# Fitting an antibody to the acidic loops of a SchA/CurD-like protein

An aspartate perched just after three consecutive prolines is the landmark of this site, on a SchA/CurD-like domain-containing protein from Actinomycetes. A little farther along the chain comes a loop with three more aspartates in a row.

The binder is an antibody Fv, and each design makes substitutions in the current lead, the best design so far. However plausible they look, all structures and binding effects here are computed, not measured.

Target: MTQVAAIAWTFRRECRNEVENLLLRYPPPDSLQITDDDGNVVGRMLATAVFLRDNLVVRVMEFEGPLPELLRQKSMESTHAEIDRALQQYLEKPADLSTPEGFRTFFADSAMRCLYFRKPAQDPTGAIAR

Starting antibody: VH: QVQLQESGPGLVKPSETLSLTCTVSGFTGGNPTRHWVRQAPGKGLEWLGVIYRSGKAHYNTPFTSRLTISVDTSKNQFSLKLSSVTAADTAVYYCARQGGQRLEHWGQGTLVTVSS VL: EIVLTQSPDFQSVTPKEKVTITCRASQSVENNLHWYQQKPDQSPKLLIKHTTYLESGIPSRFSGSGSGTDFTLTINSLEAEDAATYYCQQSQNKRWTFGQGTKLEIK

Modelled complex:
Amino acid sequence: MTQVAAIAWTFRRECRNEVENLLLRYPPPDSLQITDDDGNVVGRMLATAVFLRDNLVVRVMEFEGPLPELLRQKSMESTHAEIDRALQQYLEKPADLSTPEGFRTFFADSAMRCLYFRKPAQDPTGAIAR
Amino acid sequence: QVQLQESGPGLVKPSETLSLTCTVSGFTGGNPTRHWVRQAPGKGLEWLGVIYRSGKAHYNTPFTSRLTISVDTSKNQFSLKLSSVTAADTAVYYCARQGGQRLEHWGQGTLVTVSS
Amino acid sequence: EIVLTQSPDFQSVTPKEKVTITCRASQSVENNLHWYQQKPDQSPKLLIKHTTYLESGIPSRFSGSGSGTDFTLTINSLEAEDAATYYCQQSQNKRWTFGQGTKLEIK
């Protein structure tokens, strides 16, 4: 079942260029598969987007499977962790992004409530209303 | 910053057990998925097995009766034991850390020779 | 078991030339195919993940393509430092496998 999650956070306004440059360095999704602690595939990463307005950053992720496993997998990716660690110096609300636990806390504190997620129905015959 | 280093005897006699340890540094607070891979001289890479974050291991089919992979999280170490070795087990042995569904960090490799 | 077969096993190549290496899987691995480079006396290094995505720090002359069972690694303008052995690896199931390798040497 496809899900979407979003976080929002702010950075010190004078640091916009530094933050934007770091955000652009996040690698593409490292893994399309989400696995549990026994190596079983339990989900799939479908898409991610990052938005910047003023001093606000919003990250949106579309995926299948359990969000906790996705977050744990992301926090353990070395390039992702390096960029997260570099970003922490610019956050308005301090957070420790140097550990997997700190990353999960930051995500929970930054989580946005999803009011709805709608995807167009697809007709198996290929006819989609405009 | 993640570094892996293999250690253990470079010479093992036939029929004995090959035993190696991999020490992981530069990564703490996590329990990564870890692998062993070997490469016989002049040959390609051969995946041996994995130990998952749970401590459960999964071995390549030819090795299920002879191979044990274990972890000591208190020392940031994991190990390989391969029993009943023959000359065919002579290889460079690599430990590696999984990132996503790939092997992102590799040790330097250690040559183990099986000889009388 | 998913068997990966690379072609060619060996190729002698000229700098600046375009080089292609293929990897064929015995059953579909979707896009879960990765490429590694191993220089003499060195550990393997990840080049391309999930068929088409270059690992950080890998030169843009490397590219990957394919899906399902047929995959290609391309070096668009070979440099002398690209002399190495290249391996494909699949992660479609828990039993990971590598291709047999393709060795590139400079003429």

H: and L: mark the antibody's heavy and light chains, and target residues have no prefix, so the landmark aspartate is D30. Numbering is sequential along each chain.

## H:Y52R + H:R102T

In the starting antibody, H:Y52 in CDR-H2 rests against D38 and G39, while H:R102 in CDR-H3 forms a salt bridge with D30. Is complex formation favoured or disfavoured by H:Y52R + H:R102T?

Result: Strongly disfavoured, the prediction says.

The antibody cannot be placed reliably on the target, so there are no new contacts to read. Losing the ring, the salt bridge or both may be responsible. The starting antibody remains the current lead.

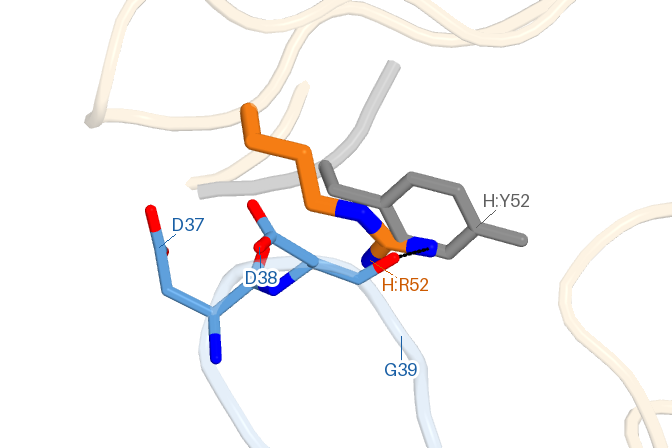
H:Y52R beside D37, D38 and G39, with the old side chain gray, the new one orange and target residues blue. These views use one predicted model apiece and draw its polar contacts as dashes; only those that persist from model to model count as bonds in the text.

## H:R97M + L:K94N

H:R97 in CDR-H3 hydrogen-bonds to the M76 backbone. L:K94 in CDR-L3 lies against G39 and N40, hydrogen-bonding to N40 and the D38 backbone. Would you say H:R97M + L:K94N pushes affinity up or down?

Result: Predicted affinity goes far down.

Again, no trustworthy complex emerges. Methionine cannot donate arginine's hydrogen bond, and asparagine lacks lysine's reach and charge, so either could remove an anchor. Neither is kept.

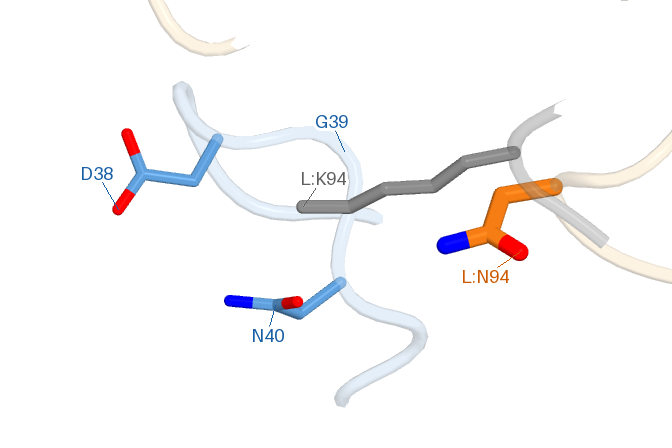
L:K94N beside D38, G39 and N40.

## H:G29F + H:R102V

H:G29 in CDR-H1 only grazes P100, and H:R102 pairs with D30. Does H:G29F + H:R102V leave binding unchanged?

Result: No, predicted binding goes up, and this becomes the current lead.

The antibody shifts, with H:F29 settling against S75, M76, T99 and P100, while H:V102 has no stable contact. H:Q101 gains hydrogen bonds to S31 and the L32 backbone, and H:R53 loses its salt bridge with E69. Burying a ring where glycine offers no side chain plausibly helps, although neither substitution is tested alone.

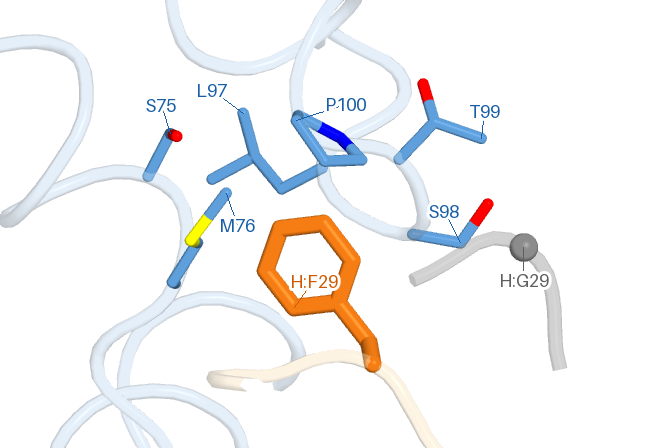
H:G29F among S75, M76, L97, S98, T99 and P100, with the old antibody laid onto the new pose.

## H:Y52F

H:Y52 still leans on D38 and G39, and phenylalanine differs from it only by the hydroxyl. A basic question: what does H:Y52F do to affinity?

Result: It leaves predicted affinity about where it is.

H:F52 touches the same residues, suggesting that the ring makes this contact and the hydroxyl adds little. The current lead keeps its tyrosine.

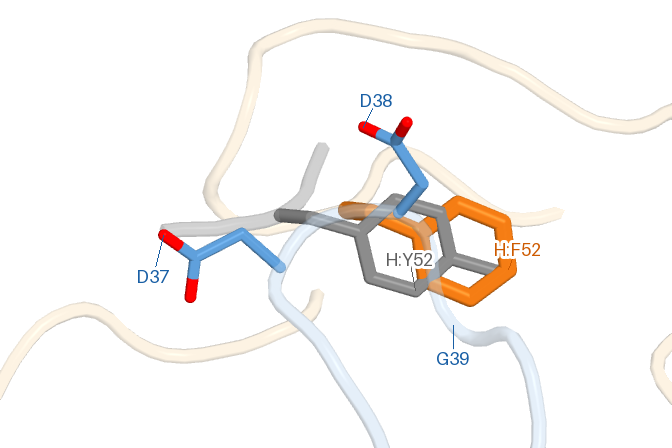
H:Y52F beside D37, D38 and G39.

## H:Y52K + H:R53A

While H:Y52 covers D38 and G39, its neighbour H:R53 forms a salt bridge with D37, hydrogen-bonds to the D36 and D37 backbones and touches M76. Does H:Y52K + H:R53A favour or disfavour the complex?

Result: The modelled complex is heavily disfavoured, and the pair is dropped.

No dependable pose is found. A positive charge at H:52 apparently cannot make up for losing both the ring and the arginine, even beside an acidic loop.

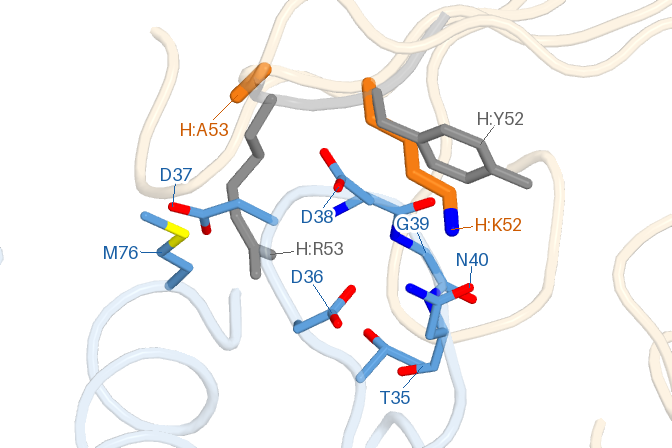
H:Y52K + H:R53A laid onto the earlier pose, near T35 through N40 and M76.

## H:Q98E + L:H50I

H:Q98 in CDR-H3 has no lasting contact with the target. L:H50 in CDR-L2 hydrogen-bonds to the D30 backbone and touches L32. Which way do you think H:Q98E + L:H50I moves affinity?

Result: Up, by prediction, and both join the current lead.

L:I50 gives up the hydrogen bond but lies along P29, D30, S31 and L32, while H:E98 stays out of contact. Elsewhere, H:F27 reaches R85, H:F29 trades M76 for F103, and H:R53 regains E69. The isoleucine's broader fit is a likely contributor, but an indirect effect of the glutamate cannot be excluded.

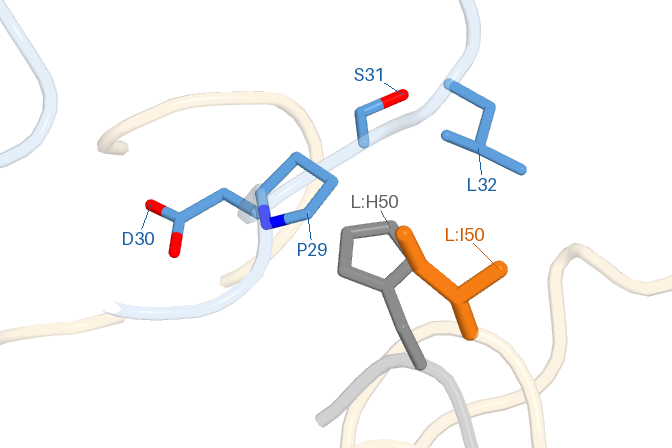
L:H50I beside P29, D30, S31 and L32.

## H:F29I + H:V102Y

H:F29 now nestles among S75, S98, T99, P100 and F103, and H:V102 has come to rest on D30. Is binding the same after H:F29I + H:V102Y?

Result: No, computed binding drops sharply, so the current lead stands.

H:I29 meets S78 and A81 instead, H:Y102 hardly reaches D30, and H:R97 loses its bond to M76. Isoleucine may be too small to replace the flat ring, or tyrosine too bulky for its spot, and this pair cannot separate the two.

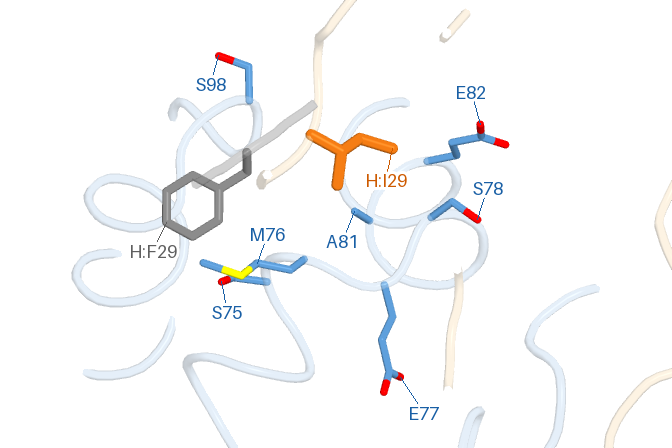
H:F29I with S75, M76, E77, S78, A81, E82 and S98.

## L:I50R

L:I50 lines the stretch from P29 to L32, which includes the negatively charged D30. What does L:I50R do to affinity for the target?

Result: It reduces predicted affinity, and isoleucine stays.

L:R50 touches the same stretch and adds a hydrogen bond to the P29 backbone. However, the hydrogen bonds from H:G100 to D30 and from L:K49 to P28 disappear, as does the contact between H:E104 and D30. The long arginine probably unsettles its neighbours, with no salt bridge in return.

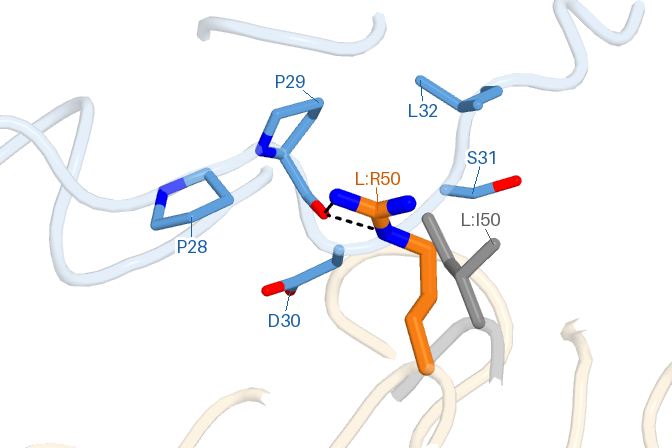
L:I50R alongside P28 through L32.

## H:S54E + H:Q101A

H:S54 in CDR-H2 hydrogen-bonds to D38 and the D37 backbone, and H:Q101 in CDR-H3 does so to S31 and Q33. Is association favoured or disfavoured by H:S54E + H:Q101A?

Result: Disfavoured in the prediction, so neither is carried forward.

Those hydrogen bonds vanish. H:E54 puts its negative charge next to that of D37, and H:A101 merely brushes S31. Both repulsion and lost polar contacts could contribute.

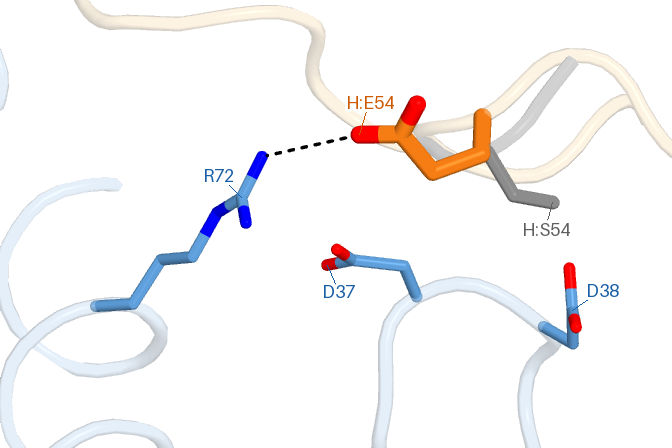
H:S54E with D37, D38 and R72.

## H:G99L + L:L54W

H:G99 in CDR-H3 skims D30, Q73, M76 and E77, while L:L54 in CDR-L2 just reaches P28. What is your guess: does H:G99L + L:L54W send affinity up or down?

Result: Expected affinity falls a long way, and the current lead is retained.

H:L99 presses against M76 and E77, and L:W54 finds no steady partner. D30 loses its contacts with H:G100 and H:V102, and H:F29 leaves F103. CDR-H3 may need glycine's small size or flexibility, though the tryptophan could share the blame.

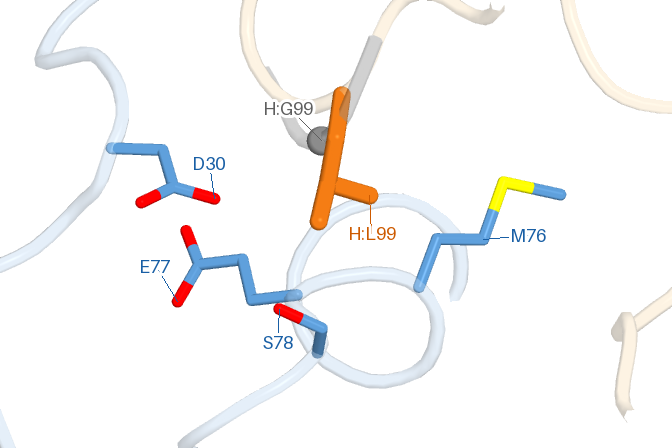
H:G99L with D30, M76, E77 and S78.

## H:Y52L + H:S54A

The H:Y52 ring sits over D38 and G39, and the H:S54 hydroxyl bonds to D38 and the D37 backbone. Does binding hold steady with H:Y52L + H:S54A?

Result: No, modelled binding goes down, and the design is set aside.

H:L52 reaches D38 but not G39. H:A54 keeps a backbone-to-backbone bond with D37 but loses the hydroxyl's bonds. Either loss could loosen the grip on this loop.

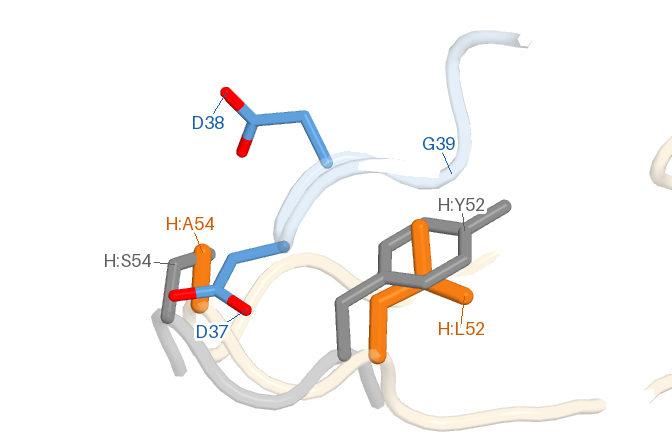
H:Y52L + H:S54A beside D37, D38 and G39.

## H:P32D

H:P32 in CDR-H1 makes only glancing contact with M76. Put simply, what does H:P32D do to affinity?

Result: It raises predicted affinity and enters the current lead.

H:D32 touches M76 just as lightly, and H:F29 loses S75, so the contacts do not explain the gain. A change in loop flexibility or local charge is one possibility.

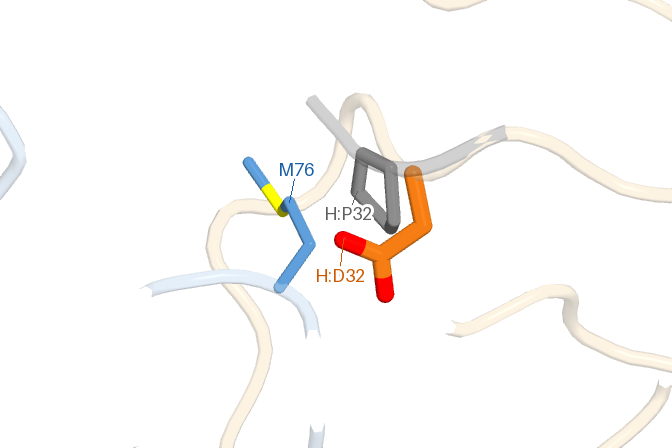
H:P32D near M76.

## H:D32Y

The new H:D32 sits at the fringe of the interface, brushing M76. Is formation of the complex favoured or disfavoured by H:D32Y?

Result: Disfavoured, as computed, so aspartate stays.

Despite its size, H:Y32 gets no better hold on M76. H:F29 recovers S75, while H:E104 loses S78. With proline, aspartate and tyrosine all making so little contact, this position probably acts indirectly.

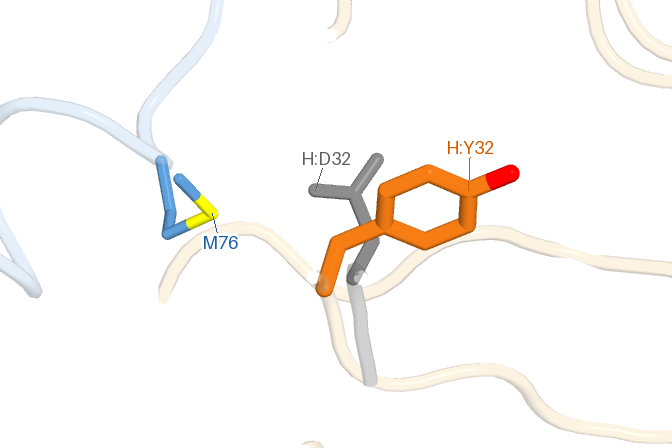
H:D32Y near M76.

## L:N32P + L:Q92H

L:N32 in CDR-L1 lightly touches Q33, and L:Q92 in CDR-L3 has no regular partner on the target. In your view, does L:N32P + L:Q92H push affinity up or down?

Result: Down, according to the prediction, and neither is adopted.

Neither new residue holds on to the target, and H:E104 loses S78. The contacts explain little here, though proline might distort CDR-L1.

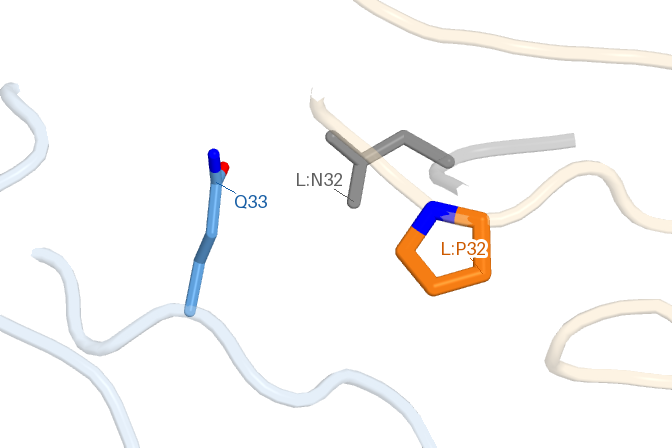
L:N32P near Q33.

## The final design

The best design overall carries H:G29F + H:P32D + H:Q98E + H:R102V + L:H50I. It is predicted to bind far better than the starting antibody, with a confidently modelled interface.

Final antibody: VH: QVQLQESGPGLVKPSETLSLTCTVSGFTFGNDTRHWVRQAPGKGLEWLGVIYRSGKAHYNTPFTSRLTISVDTSKNQFSLKLSSVTAADTAVYYCAREGGQVLEHWGQGTLVTVSS VL: EIVLTQSPDFQSVTPKEKVTITCRASQSVENNLHWYQQKPDQSPKLLIKITTYLESGIPSRFSGSGSGTDFTLTINSLEAEDAATYYCQQSQNKRWTFGQGTKLEIK

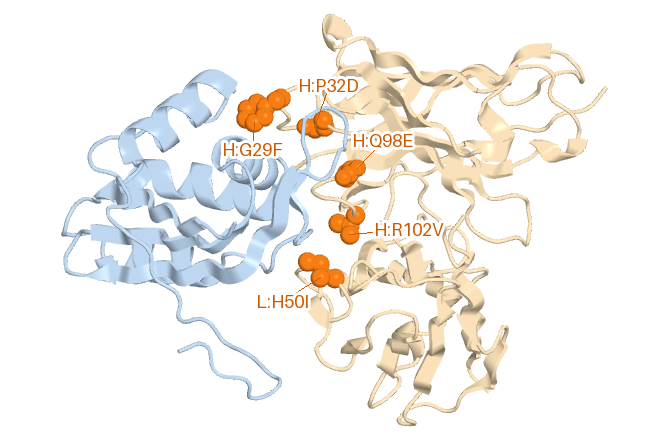
The whole final complex, with the target pale blue, the antibody pale orange and side chains that differ from the start as orange spheres.

## What this target wants

At the D36 to N40 loop, the predictions favour an aromatic ring at H:52, where tyrosine and phenylalanine do about equally well. Around it, they favour keeping H:R53 for salt bridges with D37 and E69, and H:S54 and L:K94 for hydrogen bonds.

Around D30, they prefer hydrophobic isoleucine to arginine at L:50. L:K49 supplies the salt bridge, the H:G100 backbone and H:Q101 supply hydrogen bonds, and a compact valine is accommodated at H:102.

Elsewhere, they favour phenylalanine at H:29 against P100 and F103, arginine at H:97 against the M76 backbone, glycine at H:99 and aspartate at H:32. Only H:32, H:52 and L:50 are varied alone, so the other preferences are less certain.

The predictions argue against an acid at H:54, extra bulk at H:99 and removing hydrogen-bonding side chains from CDR-H2. They also discourage adding positive charge simply because the site is acidic, since every design that introduces an arginine or lysine fares worse.